A minibinder against a Spiroplasma PTS sugar transporter subunit IIA

A histidine on a strand, with nonpolar side chains and two arginines nearby, marked the site on the target, PTS sugar transporter subunit IIA from Spiroplasma. All structures and outcomes here were predicted by computation, and none was measured.

Target sequence: MEKNQILKPEQIFLDIDESSQKETFIKIASVAKELNFINKEKKLIKAFYKREKESSTGFGDGFAIPHARNNDIKKPGIFFLRLKDGVEWDALDGNPVKIVIALIVPLDKASDTHLELLSKVAQRIIKPEVQKVLSTSKDKEKILKELMG

Starting binder, 91 residues: QLEELVKEMFKKYGFPIDFLDGFLFFYTNGGSIEDQKEAVRKVEKFLKIIKIVIDLNDDDDDDDEEFKELKKNYKEMKKKLKKKKKKLKQQ

Modelled complex:
Amino acid sequence: MEKNQILKPEQIFLDIDESSQKETFIKIASVAKELNFINKEKKLIKAFYKREKESSTGFGDGFAIPHARNNDIKKPGIFFLRLKDGVEWDALDGNPVKIVIALIVPLDKASDTHLELLSKVAQRIIKPEVQKVLSTSKDKEKILKELMG
Amino acid sequence: QLEELVKEMFKKYGFPIDFLDGFLFFYTNGGSIEDQKEAVRKVEKFLKIIKIVIDLNDDDDDDDEEFKELKKNYKEMKKKLKKKKKKLKQQ
Repeated sequence: MEKNQILKPEQIFLDIDESSQKETFIKIASVAKELNFINKEKKLIKAFYKREKESSTGFGDGFAIPHARNNDIKKPGIFFLRLKDGVEWDALDGNPVKIVIALIVPLDKASDTHLELLSKVAQRIIKPEVQKVLSTSKDKEKILKELMG
Repeated sequence: QLEELVKEMFKKYGFPIDFLDGFLFFYTNGGSIEDQKEAVRKVEKFLKIIKIVIDLNDDDDDDDEEFKELKKNYKEMKKKLKKKKKKLKQQ
């Protein structure tokens, strides 16, 4: 699995009109299907909701990291959505979410390299200097570089 | 014991060093009420990120001992966090 298949500019959406958690999950699943990460959009959407029911993936400062691991996911992927307006996410600090970073992985346990990479991305997202770039940049390549390190 | 594990997780997973200060206030019950509230917020963020690592790596059949220990410590920290939040609300 090549590094440039986990996150490409086509998986980065800046200042989009999606105005609810549901709409963001639908958008992510639609893109993931189009780019051949998954076969079943509905299954991914259900997986995101199942994870949210356990506890909100909104960790504060306008950020959420919905994520899923199941047997319909063919390859690991990162999807970056910056929303024009904040949406309700039951986030840790009670604030609306404007930046949604979705992480999806196959159920296949054969590749620890992908899990290490996604773990590093998750850890980068809490750093204030990273959050500033993700919140303000209009350059998809800069966002890609900041997420992937 | 838990302090050592937290330090190892910080080193392994690359968390910012300023989160460690929050852990010190969290475990020592030191500082002002505001210091303790900030510590709770930092511990909550840490746990949310660790939960992502757990969710993406969890394999009921094939978890190694290090990962099993991570899950156990995550649960212990969540329990302590819940108690601390309840205590701070009552004050």

The binder's second helix laid Ile52, Asp55 and Leu56 against that histidine, target His67, while its first helix met target Gln123 and Ile126. Each variant carried substitutions in the binder and was compared with its parent, the best design so far.

Variant 1. Lysine 48 to aspartate and isoleucine 49 to valine, both in the second helix, scored below the parent. Lys48 had touched target Phe59 and Leu92 and hydrogen-bonded to the Ser56 backbone, while Ile49 had met target Ala122, Gln123 and Ile126. The variant could not be placed reliably, but a short carboxylate plausibly suited the nonpolar neighbours of position 48 poorly.

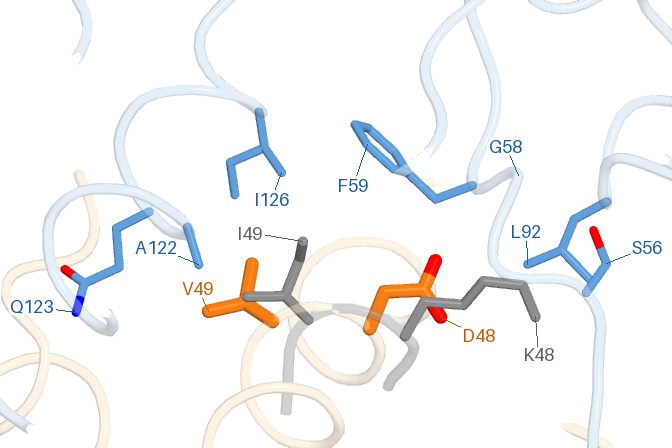
Lysine 48 to aspartate and isoleucine 49 to valine (old side chains gray, new orange), with target Phe59, Leu92 and Ile126 (blue). These views use one predicted model apiece and draw its polar contacts as dashes; the text follows the consensus of the predictions, so the two can differ.

Variant 2. Proline 16 to alanine, lysine 48 to phenylalanine and aspartate 60 to glycine scored above the parent and were carried forward. Phe48 lay against target Thr57, Gly58, Phe59 and Ile65, a patch likely to welcome an aromatic ring. In the first helix, Ala16 exchanged proline's packing for a backbone hydrogen bond to target Gln123, so the credit may have been shared. Loop position 60 had no lasting contact.

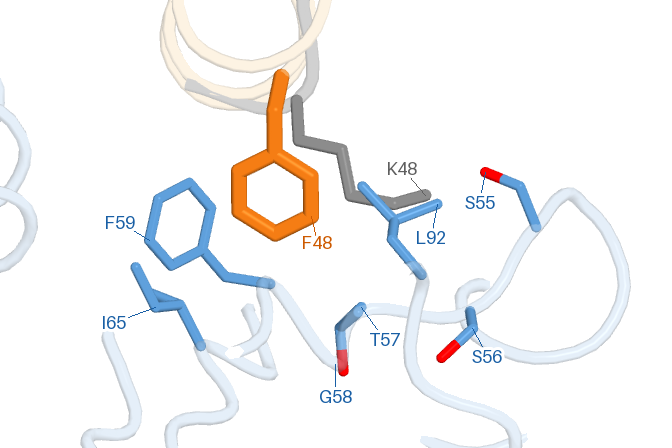
Lysine 48 to phenylalanine, with target Thr57, Phe59 and Ile65.

Variant 3. Isoleucine 52 to valine, asparagine 57 to methionine and glutamate 65 to proline scored level with the parent, which was retained. The smaller Val52 kept target His67 but lost Ile65. Met57 lost target Leu115 yet preserved a backbone hydrogen bond to Arg69. Binder position 65 stayed outside the interface.

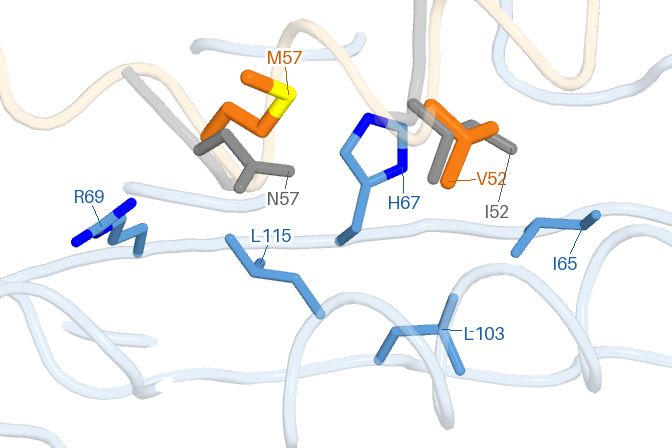
Isoleucine 52 to valine and asparagine 57 to methionine, with target His67 and Arg69.

Variant 4. With alanine 16 to glycine, lysine 45 to glutamate, phenylalanine 48 to valine and asparagine 57 to glutamate, the design scored below the parent. Of the ring's four target partners, Val48 reached only Phe59. Glu45 shifted from target Phe59 to Ile126, Gly16 lost its hydrogen bond, and Glu57 kept the old contacts. Thinner coverage of the Phe59 loop was one likely cost.

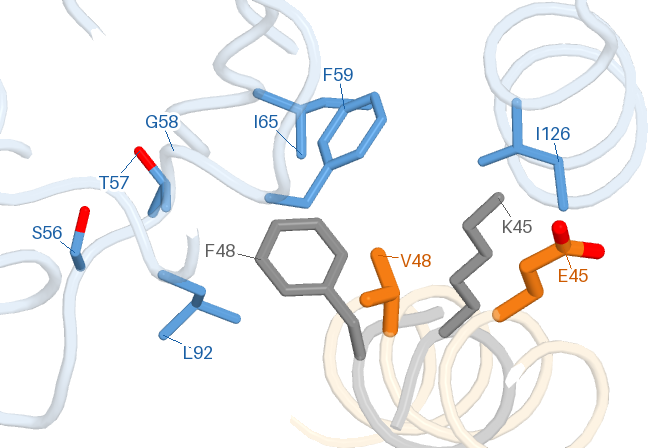
Phenylalanine 48 to valine and lysine 45 to glutamate, with target Phe59 and Ile126.

Variant 5. Tyrosine 13 to serine, alanine 16 to threonine and aspartate 59 to asparagine roughly tied with the parent and were dropped. Positions 13 and 59 only grazed the target before and after, and Thr16 maintained the backbone bond to target Gln123.

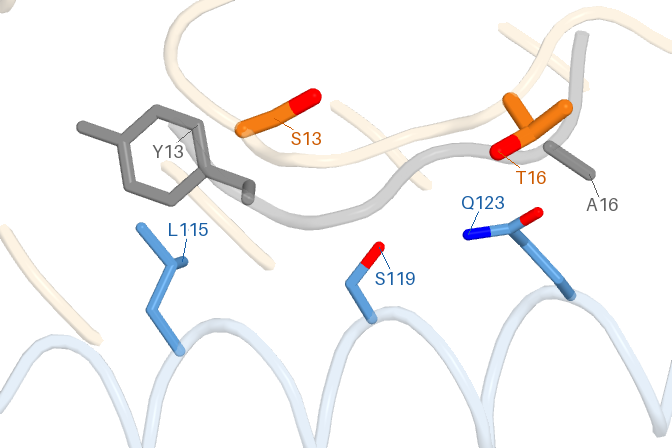
Tyrosine 13 to serine and alanine 16 to threonine, with target Ser119 and Gln123.

Variant 6. Glutamate 44 to aspartate, isoleucine 52 to leucine, leucine 56 to threonine and aspartate 59 to arginine together scored below the parent. Leu56 had nestled among target His67, Leu103, Val105 and Leu118; the smaller, polar threonine reached only the last two. Both backbone bonds to target Arg69 disappeared, and Arg59 brought positive charge near target Lys109. Either change may have hurt, whereas Asp44 and Leu52 preserved the earlier packing.

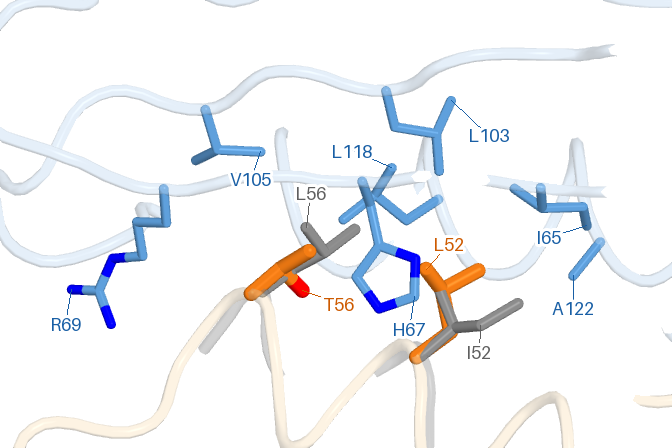
Leucine 56 to threonine and isoleucine 52 to leucine, with target His67, Leu103 and Val105.

Variant 7. Alanine 16 to proline, phenylalanine 19 to tyrosine and asparagine 57 to arginine scored about even, leaving the parent in place. Arg57 kept target Leu115 but lost the bond to Arg69. Tyr19 left target Ile126 as binder Pro16 and Phe15 took it up, perhaps in compensation.

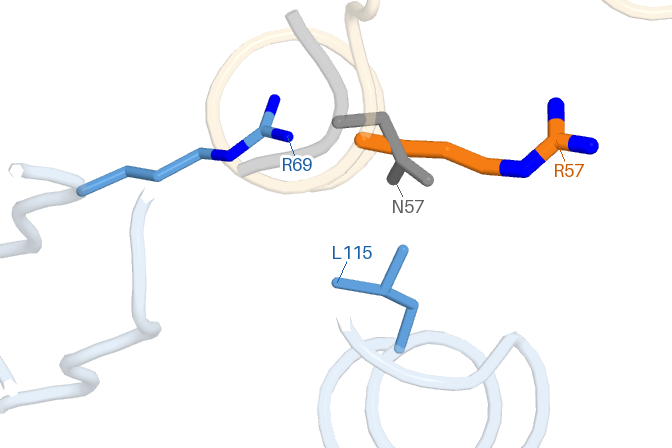
Asparagine 57 to arginine, with target Arg69 and Leu115.

Variant 8. Pairing glutamate 44 to lysine with aspartate 55 to glutamate gave a score below the parent's. Glu55 still formed a salt bridge with target Arg51 and a hydrogen bond to His67. However, Lys44 nearly left target Leu92, and binder Lys51 lost its salt bridge to target Glu54. The longer acid may have disturbed its neighbours, though the charge reversal at 44 could equally have been responsible.

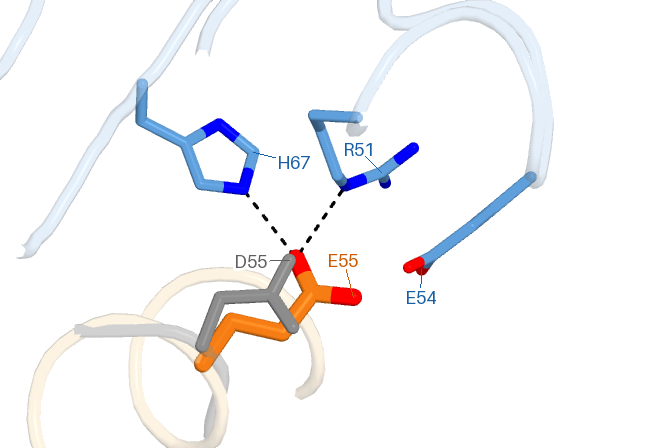
Aspartate 55 to glutamate, with target Arg51, Glu54 and His67.

Variant 9. Phenylalanine 48 to histidine, isoleucine 49 to tyrosine, lysine 51 to aspartate and leucine 56 to tyrosine scored far below the parent. No dependable model of the complex emerged. Judging from the parent, the tyrosines may have crowded sites fitted by aliphatic chains, while Asp51 would have faced the like charge of target Glu54.

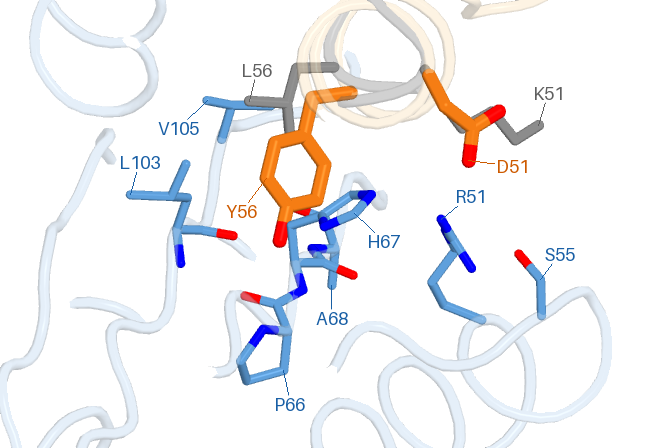
Leucine 56 to tyrosine and lysine 51 to aspartate, laid onto the parent's pose, with target Arg51, His67 and Leu103.

Variant 10. Tyrosine 13 to asparagine, phenylalanine 19 to leucine, phenylalanine 48 to aspartate and leucine 56 to tryptophan also scored far below the parent. The binder's placement was again uncertain. Aspartate removed the ring from target Phe59, and tryptophan was possibly too bulky for the space beside target Leu103 and Val105.

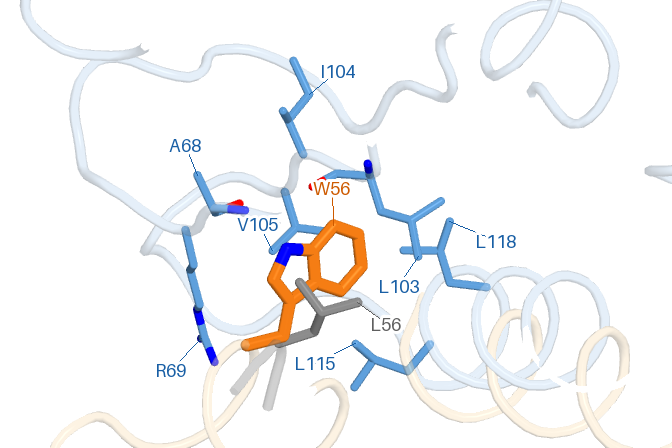
Leucine 56 to tryptophan, laid onto the parent's pose, with target Leu103, Val105 and Leu118.

Variant 11. Glycine 14 to asparagine, threonine 28 to serine, isoleucine 49 to valine and isoleucine 52 to valine scored above the parent and were all kept. Val49 held target Ala122 and Ile126 and added Gln123, while Val52 merely brushed its neighbours. Asn14 lost glycine's backbone bond to target Gln123, and position 28 remained out of contact. Binder Leu2, Glu3 and Val6 newly reached target Asp112, suggesting a useful resettling of the first helix.

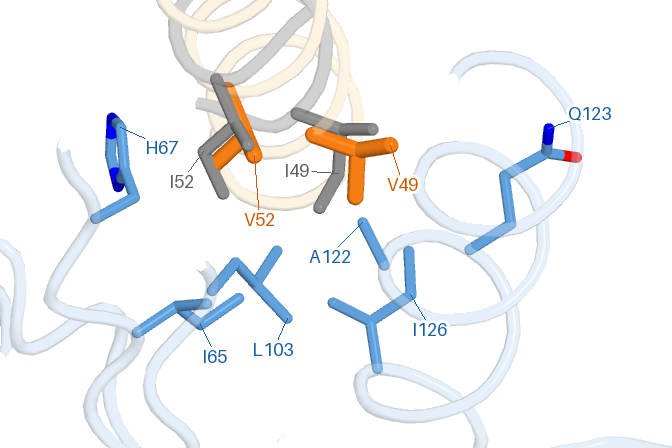
Isoleucines 49 and 52 to valine, with target His67, Ala122 and Ile126.

Variant 12. Phenylalanine 48 to tyrosine, valine 49 to threonine and asparagine 57 to arginine scored below the new parent. The contacts did not explain this: packing persisted, Tyr48 added a hydrogen bond to the backbone of target Thr57, and Arg57 reached target Leu115. Burying two hydroxyl groups may have carried a cost.

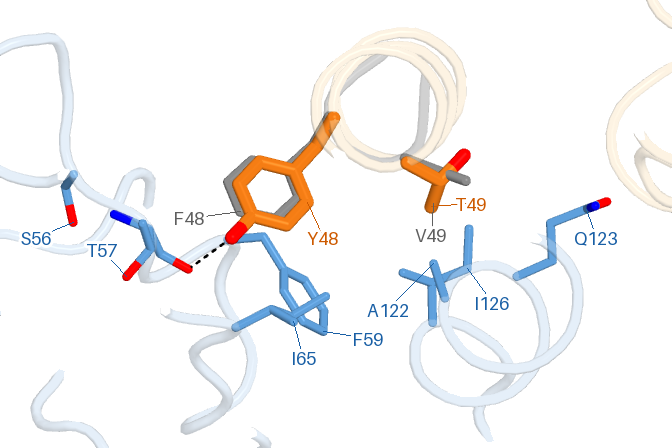
Phenylalanine 48 to tyrosine and valine 49 to threonine, with target Thr57, Phe59 and Ile126.

Variant 13. The variant with phenylalanine 46 to histidine and asparagine 57 to methionine scored above the parent and replaced it. His46 rested on target Ile126, which phenylalanine had only skimmed, and binder Leu5 and Met9 gained target Glu116. Met57 simply kept the backbone bond to target Arg69, so the new contacts lay elsewhere, although neither substitution was tested alone.

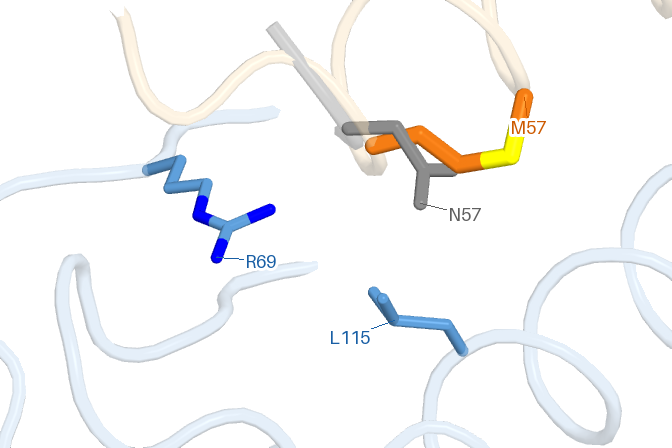
Asparagine 57 to methionine, with target Arg69 and Leu115.

Variant 14. Glutamine 1 to serine, phenylalanine 19 to tyrosine and aspartate 59 to asparagine scored above the parent and were adopted. Asn59 settled against target Lys109, where aspartate had made only glancing contacts with Arg69 and Leu107. Ser1 and Tyr19 had no stable partners. Binder Leu2 gained target Ala110 and Thr113 while binder Glu3 and Leu5 lost contacts, leaving the source of the gain unclear.

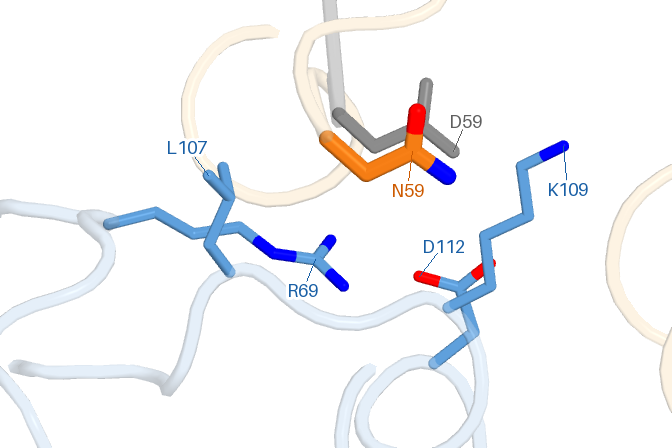
Aspartate 59 to asparagine, with target Arg69, Leu107 and Lys109.

Variant 15. Arginine 41 to valine and valine 53 to isoleucine scored on a par with the parent and were set aside. Position 41 gave up only a faint touch on target Asp93, and Ile53 met target Ser119 as valine had.

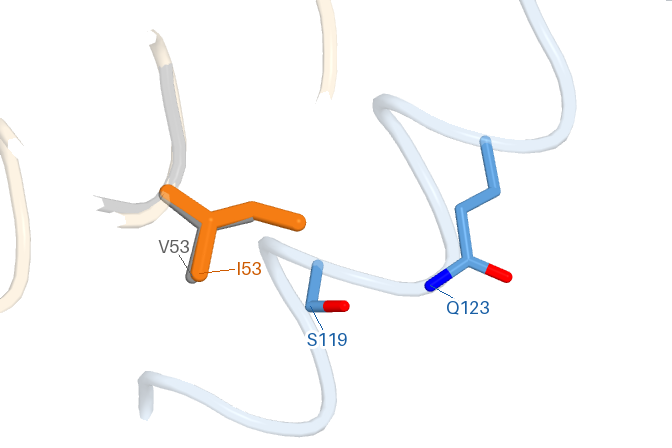
Valine 53 to isoleucine, with target Ser119 and Gln123.

Variant 16. Lysine 7 to alanine, arginine 41 to lysine, valine 43 to alanine and asparagine 59 to aspartate scored below the parent. Asp59 formed a salt bridge with target Lys109, but binder Asp61 stopped packing against that lysine, and contacts with target Ala110 and Leu92 lapsed. The other three new residues lay off the interface and may have acted through the binder's fold.

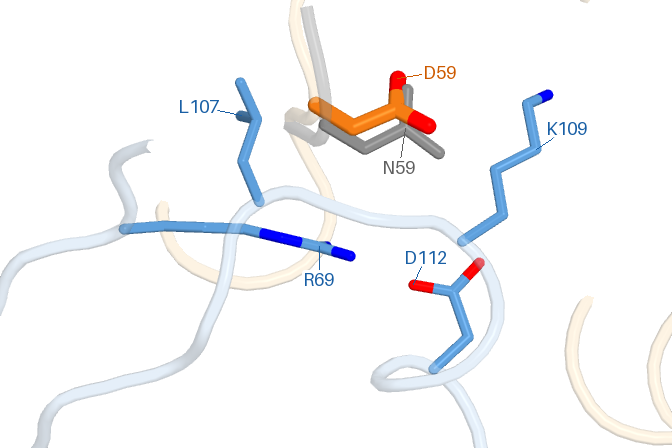
Asparagine 59 to aspartate, with target Arg69 and Lys109.

Variant 14 was the best overall, scoring far above the starting design with a confidently predicted interface.

Final sequence: SLEELVKEMFKKYNFAIDYLDGFLFFYSNGGSIEDQKEAVRKVEKHLFVIKVVIDLMDNGDDDDEEFKELKKNYKEMKKKLKKKKKKLKQQ

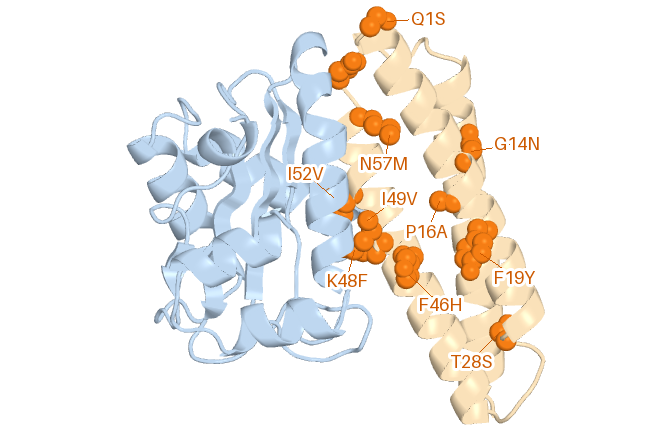
The final complex, with the target pale blue, the binder pale orange and side chains that differ from the start as orange spheres.

The predictions favored an interface carried by the binder's second helix: phenylalanine at 48 against target Phe59 and Ile65, a compact nonpolar chain at 49 beside target Ala122 and Ile126, and leucine at 56 among target His67, Leu103, Val105 and Leu118. Lys51 and Asp55 supplied charges complementary to target Glu54 and Arg51. Valine sufficed at 52 and 53, and position 57 tolerated asparagine or methionine. At the edges, the best design placed His46 on target Ile126, Asn59 on target Lys109, and nonpolar first-helix residues along the target's stretch from Ala110 to Glu116. The choices to avoid, each seen only alongside other substitutions, were small or polar residues at 48, threonine or large aromatics at 49 and 56, reversed charges at 44, 45 and 51, and a longer acid at 55.